Minibinder design against a DUF1934 protein

The target was a DUF1934 domain-containing protein from Thermoanaerobacteraceae. Its binding site lay across a set of strands and their adjoining loops.

Target sequence: MKKALITVKGTQRNAQNETDTIELITEGEFLKKGEYYYIKYEESELSGLDKTTTTLKVGEDSVVLMRFGDNQSKMIFEKDIRHESSYMTPYGNIMLGVKSDEINVCFTENGGELKLKYAVDLDEKVVSDNELYLTVREVN

Starting binder, 64 residues: MVTIIIRGADSEEVYEVPKDDALDVLMEGVAEAWKSYSELEVTFEEDGEVETWVFTQNGIRRKR

Modelled complex:
């Protein structure tokens, strides 16, 4: 994988129409393999994901996000299709639904950008509307 | 019996439930709280042991 500068901006809007934004700029890794782009970076304490590695597998019409370490989850983004994601707790896993309204992918071997718009639900009750904006710029 | 305390920025909800119901009550309480708050501190108390966790929709972890 190639070294890259990765910017991540996450925006979450709750039911009271209040927004929360988290931004991360970090060095990570980027690779094109076949028809997929792979992105890997370390999260930070400021994002609430300390000691967590995030990987993305980016296809033309879908994105798989996986987290490893202290936070373990898998999120599948596919336009208009609901997928469940899991979060570990002391009494078992919480299963959240993710339904994506928008997946925009614009990458080359040298980097690019990704935008996701999606709703999160718990037990099919929507709790937030979210955006993830990620950019990748090859270093050197 | 377990006690689950769900705290937002200016709220606190306390649930005392049998252990077999804990996950379901946690899910309902977190879903309701996430409608108003993006980050929650959730405290679990069972048999004198107390743990505090941070719950966001981007990750869930034990607080040190």

All structures and binding changes were computed, and none was measured experimentally. Each design edited the parent sequence, meaning the best binder up to that point.

1. A22I, S36A and E51Q: a large predicted regression from the parent sequence. In the binder's helix, Ser36 had hydrogen-bonded to target Asn14 and Gln16, whereas alanine made no lasting contact. Binder Ile22 still met target Tyr91, and strand position 51 stayed peripheral. The lost bonds may have mattered, but no edit was tested alone.

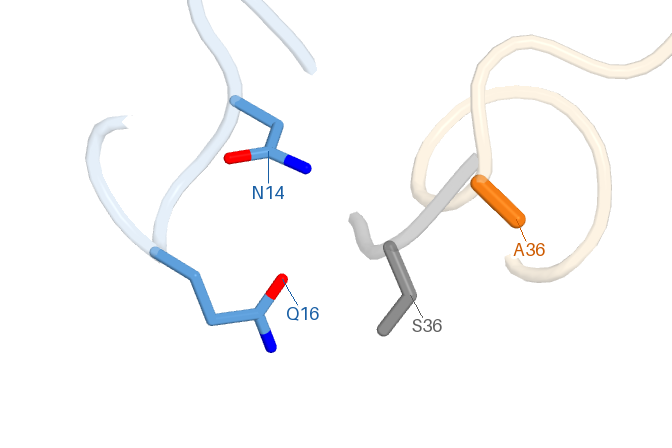
S36A near target Asn14 and Gln16, with the old side chain gray, the new one orange and target residues blue. These views use one predicted model apiece and draw its polar contacts as dashes; the text goes by what most predictions agree on, which may be fewer bonds.

2. With L26F and Q57H introduced, predicted affinity fell sharply. Binder loop residue Gln57 had hydrogen-bonded to target Gln12, Tyr87 and Ser128, while histidine only rested against Gln12 and Ile22. Helix position 26 moved from target Thr89 to Ile94, and the binder shifted, loosening its hold on target Pro90.

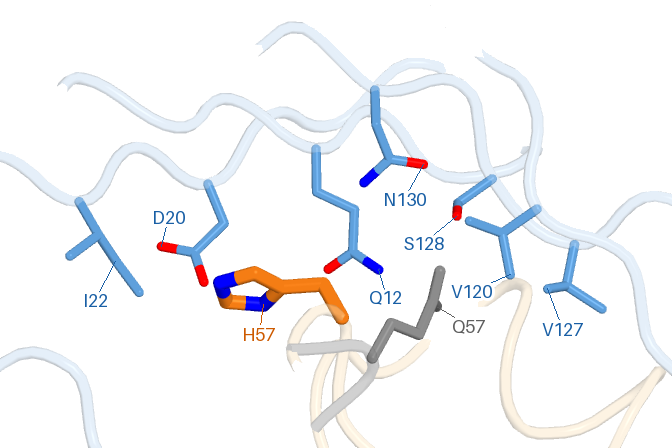
Q57H near target Gln12, Ile22, Val120 and Ser128.

3. M27I was tried, and modelled binding rose. This helix position kept its contacts with target Ile94 and Leu122 and added Asp123, while binder Arg64 gained a salt bridge to target Asp70. The stiffer, branched side chain may have fitted the hydrophobic patch better. The edit was carried forward.

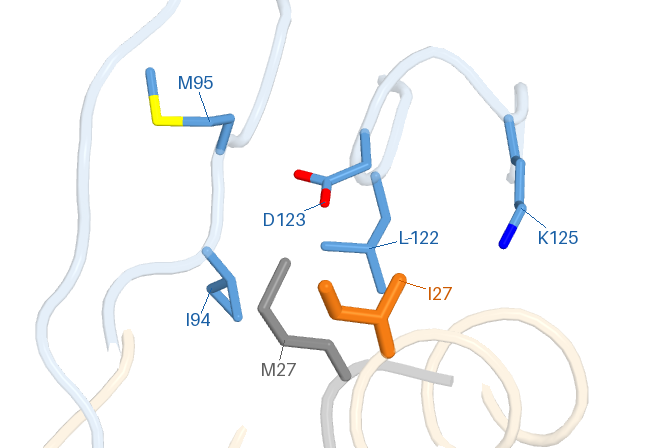
M27I near target Ile94, Leu122 and Asp123.

4. G29K, S38F and Q57I: a predicted improvement on the parent sequence. Binder loop position 38 exchanged a hydrogen bond to target Asp20 for packing across Gln12, Asn14, Glu18, Thr19 and Asp20. Binder Ile57 also gave up hydrogen bonds, lying against target Gln12, Val120 and Asn130. Helix position 29 stayed out of contact. Broader packing plausibly outweighed the lost bonds, and all three edits were kept.

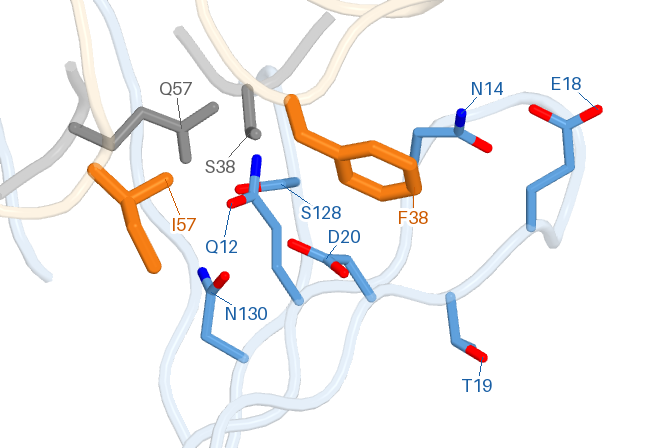
Q57I and S38F near target Gln12, Asn14, Asp20 and Asn130.

5. With L23S and A31M in the helix, expected affinity dropped steeply. Binder Leu23 had covered target Tyr91 and Gly92, whereas serine hydrogen-bonded to the Tyr91 backbone. Binder Met31 retained target Leu122 but lost Lys125. Either reduced hydrophobic cover or crowding could have been responsible.

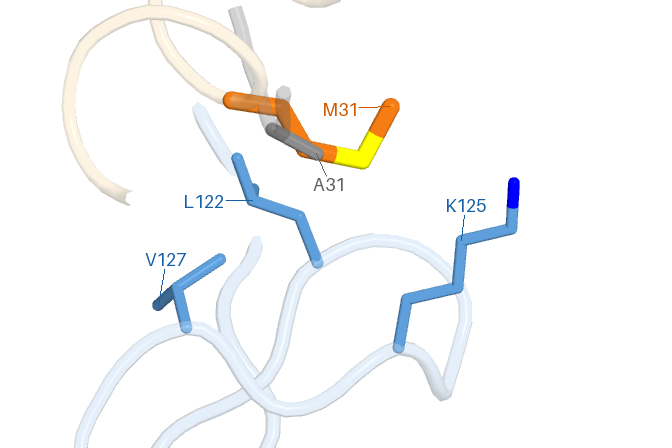
A31M near target Leu122, Lys125 and Val127.

6. K35N and R61H were tried, and computed binding held about steady. In the binder's helix, Asn35 traded target Ala15 for hydrogen bonds with Asn14 and Val127. Binder strand residue His61 kept a bond to target Asn71 and added Gly48 and Leu49. Losses in the binder's loop at Ile57 and Asn58 may have offset these gains. Neither edit was kept.

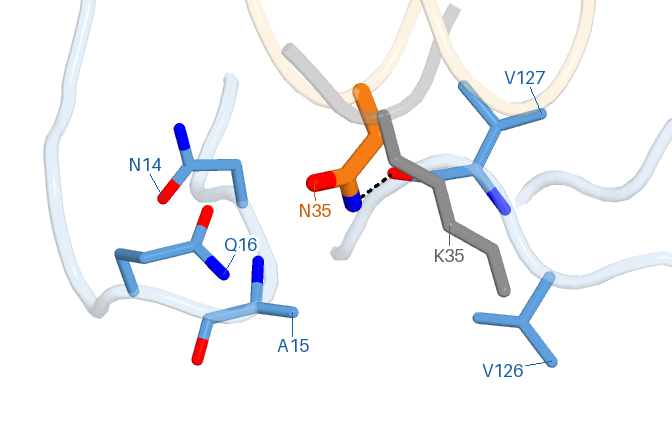
K35N near target Asn14, Ala15 and Val127.

7. I27F, K35A and F38S: a large predicted step backward. The binder could not be placed reliably, so no new contacts explained the result. In the parent sequence, these helix and loop positions had engaged the target around Ile94, Ala15 and Asp20, respectively.

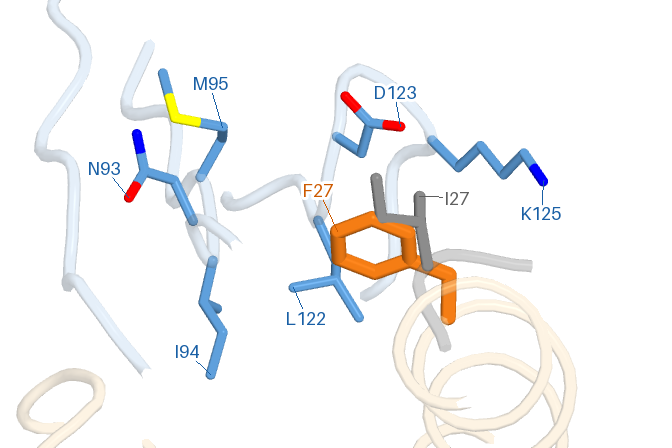
I27F with target Ile94, Leu122, Asp123 and Lys125.

8. With F55V introduced, predicted affinity fell. Binder Phe55 had extended from its strand to target Ile94. Valine made no stable contact, probably because it was too short to reach.

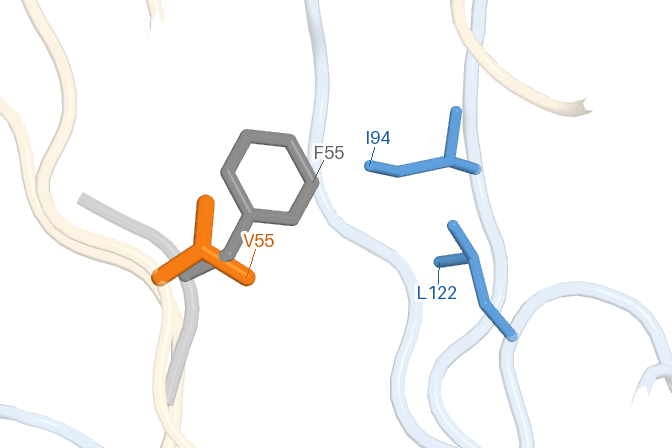
F55V near target Ile94 and Leu122.

9. A22Y was tried, and binding dropped in the model. Both side chains touched target Tyr91 from the helix, but with tyrosine present, neighbouring binder Leu23 lost its own contact there. The larger ring may have crowded it out.

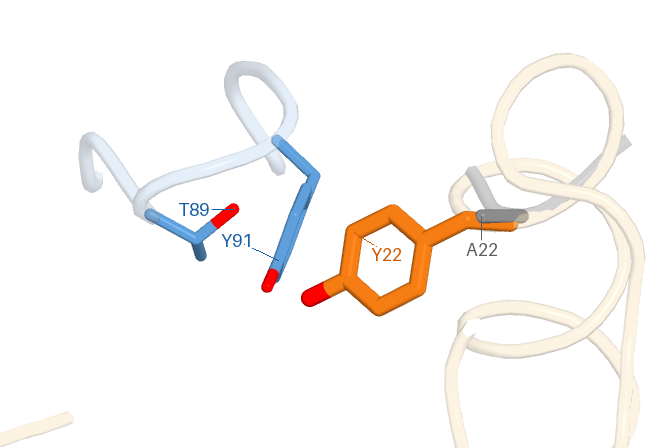
A22Y near target Thr89 and Tyr91.

10. K19F, W53H and T56L: a large regression in predicted binding. Binder strand residue Trp53 had lain on target Thr89 and Pro90, whereas the smaller histidine hydrogen-bonded to Tyr87. Helix position 19 stayed on target Tyr91, and loop position 56 remained marginal, although its neighbours Ile57 and Asn58 lost contacts. The cost could not be assigned to one edit.

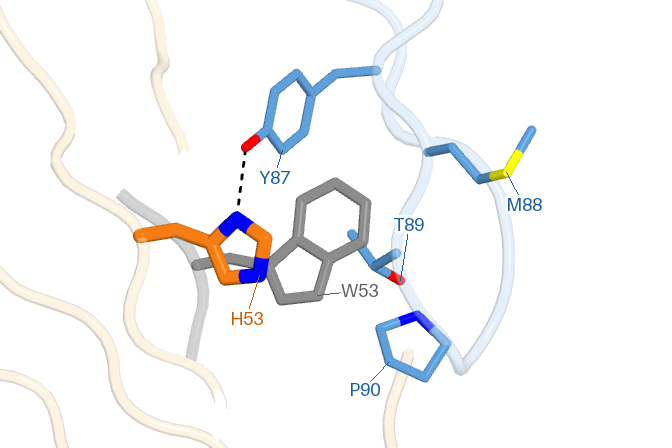
W53H near target Tyr87, Thr89 and Pro90.

11. With L26M in the helix, computed affinity declined. Leucine had only grazed target Thr89 and Ile94. Methionine settled onto Ile94, but binder Ile27 lost that residue and binder Ala31 lost target Leu122, suggesting that the new contact displaced more useful ones.

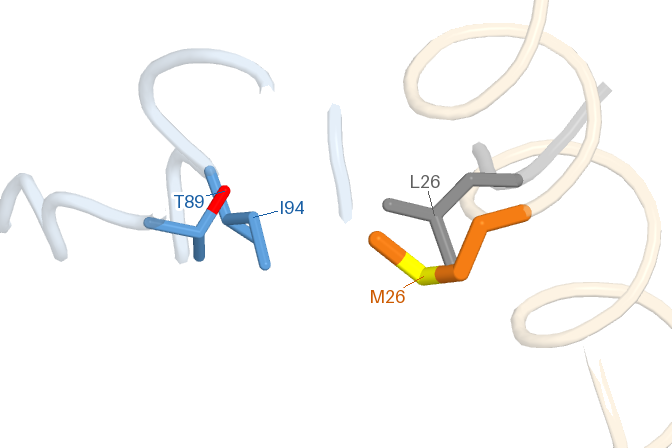
L26M near target Thr89 and Ile94.

12. V2Y was tried, and modelled binding stayed about level. Tyrosine, like valine, met target Tyr91. The binder's first strand gained further contacts there through Thr3 and Ile4, while binder Lys19 and Glu46 lost interactions with it, apparently an even trade. The parent sequence was retained.

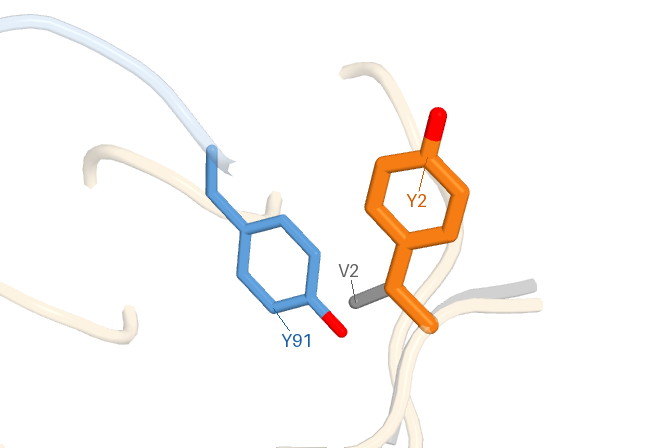
V2Y near target Tyr91.

13. I60A: essentially no predicted change from the parent sequence. This strand position gave up target Ile94 and Leu96 but stayed on Tyr87, adding a backbone hydrogen bond. Binder Trp34 and Phe55 also came against target Tyr87, perhaps compensating. The edit was not kept.

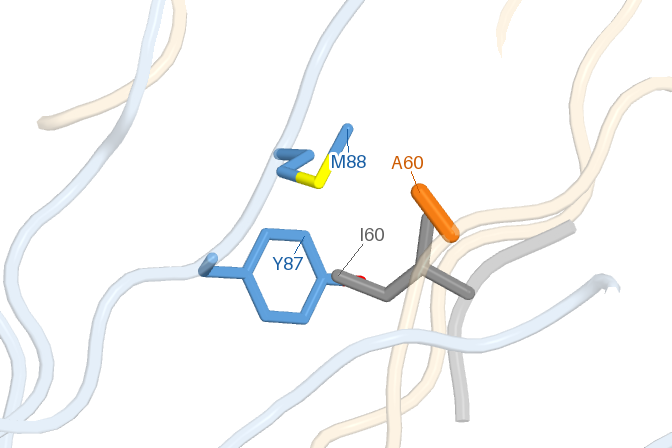
I60A near target Tyr87 and Met88, with the old binder laid onto the new pose.

14. With L26F and K35R introduced, predicted affinity rose. In the binder's helix, Phe26 reached target Ile94, while Arg35 preserved the backbone bond with target Ala15, leaned on Val127 and hydrogen-bonded to the Val126 backbone. Arginine's length and hydrogen-bond donors may have suited that strand, though neither edit was isolated. L26F had also appeared in design 2, so that loss probably reflected Q57H or the different background. Both edits were carried forward.

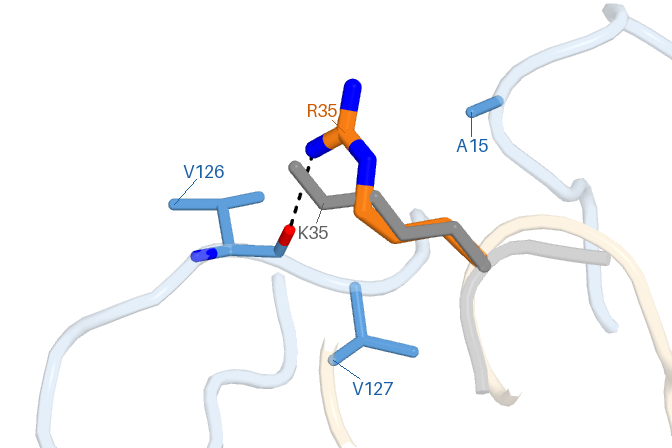
K35R near target Ala15, Val126 and Val127.

15. S36E, F44L and T56D were tried, and modelled binding increased. Helix position 36 swapped a hydrogen bond to target Gln16 for one from its backbone to Asn14. Binder strand residue Leu44 left target Thr89 but kept Tyr91, against which binder Glu46 now packed. Loop position 56 remained peripheral. A better fit around target Tyr91 was one possible cause, and all three edits were kept.

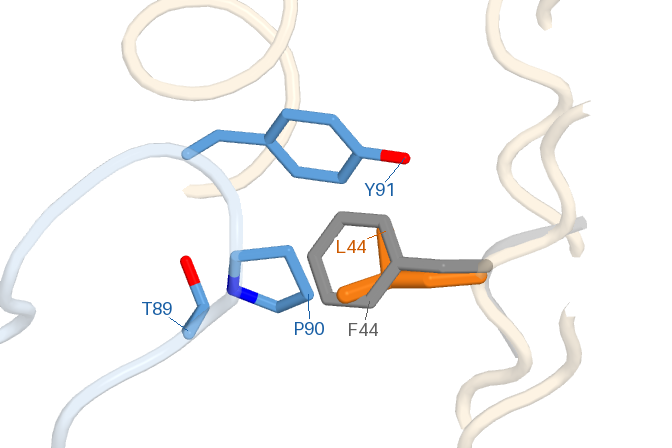
F44L near target Thr89, Pro90 and Tyr91.

16. With L44I introduced, expected affinity held about steady. Either isomer met target Tyr91 from the binder's strand, and no other contact changed, suggesting that branching mattered little here. Leucine was retained.

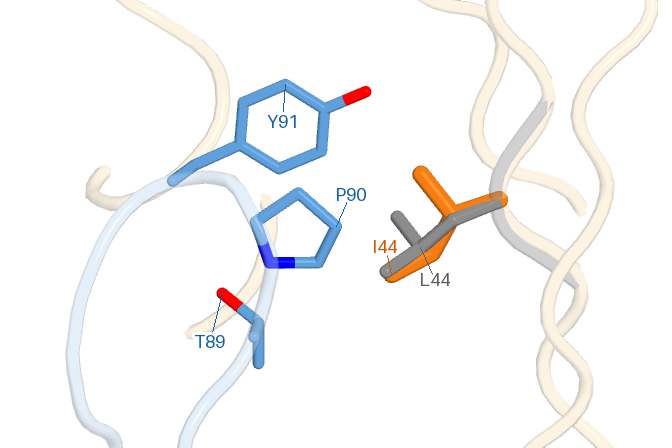
L44I near target Thr89, Pro90 and Tyr91.

17. A22E, R35I and Y37F lowered predicted affinity greatly. Binder Ile35 still touched target Val127, but the helix lost its hydrogen bonds to target Asn14, Ala15 and Val126. Binder Glu22 placed a charge against target Tyr91, and loop position 37 lost a faint contact with target Gln12. The missing bonds were a plausible cause, though the added charge may also have contributed.

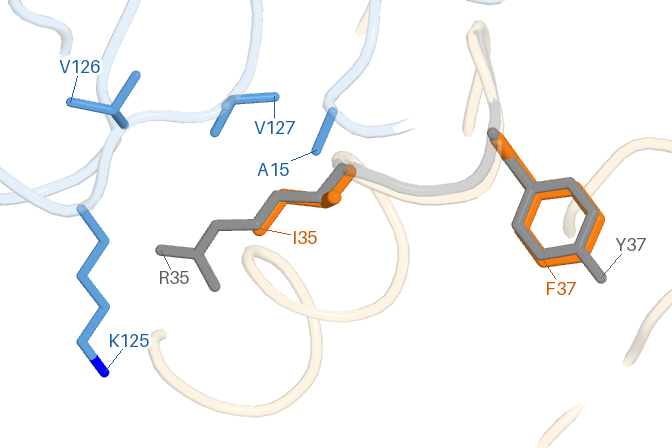
R35I and Y37F with target Ala15, Val126 and Val127.

18. G59V was tried, and computed binding dropped sharply. The loop glycine had only brushed target Leu96, whereas valine pressed against Met75 and Leu96. Binder Phe55, Asn58 and Ile60 lost packing with target Leu122, Arg67 and Ile94, respectively. The loop probably depended on glycine's small size or backbone freedom.

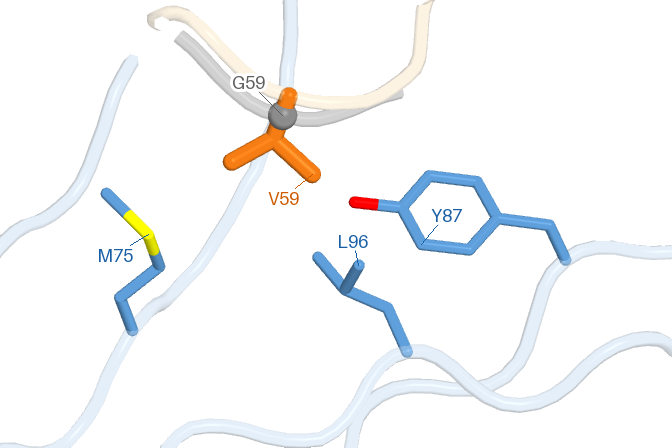
G59V near target Met75, Tyr87 and Leu96.

Design 15 was the best overall and was predicted to bind far better than the starting binder. It carried L26F, M27I, G29K, K35R, S36E, S38F, F44L, T56D and Q57I.

Final sequence: MVTIIIRGADSEEVYEVPKDDALDVFIEKVAEAWREYFELEVTLEEDGEVETWVFDINGIRRKR

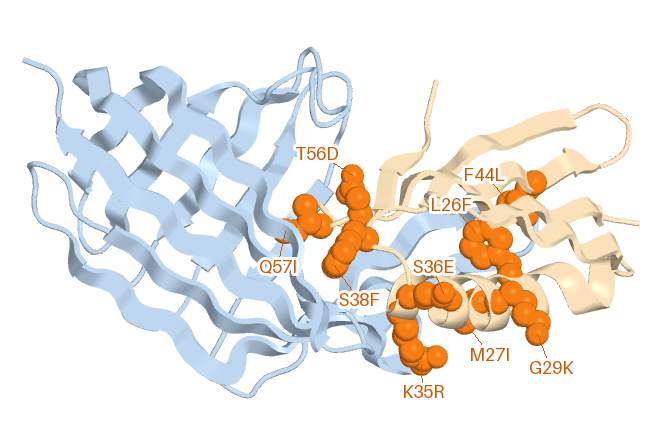
The final complex, with the target pale blue, the binder pale orange and side chains that differ from the start as orange spheres.

The predictions favored hydrophobic cover over target Ile94, Leu96 and Leu122, supplied by binder Phe26, Ile27, Trp34 and Phe55. Single edits supported isoleucine over methionine at 27 and phenylalanine over valine at 55. Around target Tyr91, the favored binder had a small residue at 22, leucine at 23 and either leucine or isoleucine at 44, with Trp53 nearby on target Tyr87 to Thr89. Grouped edits gave less direct support for binder Phe38 and Ile57 near target Gln12, and for binder Arg35 hydrogen-bonding to the target backbone.

The clearest changes to avoid, according to the predictions, were added bulk at binder Gly59 or Ala22, a short side chain at 55 and methionine at 26. A new contact tended not to help when neighbouring residues lost theirs.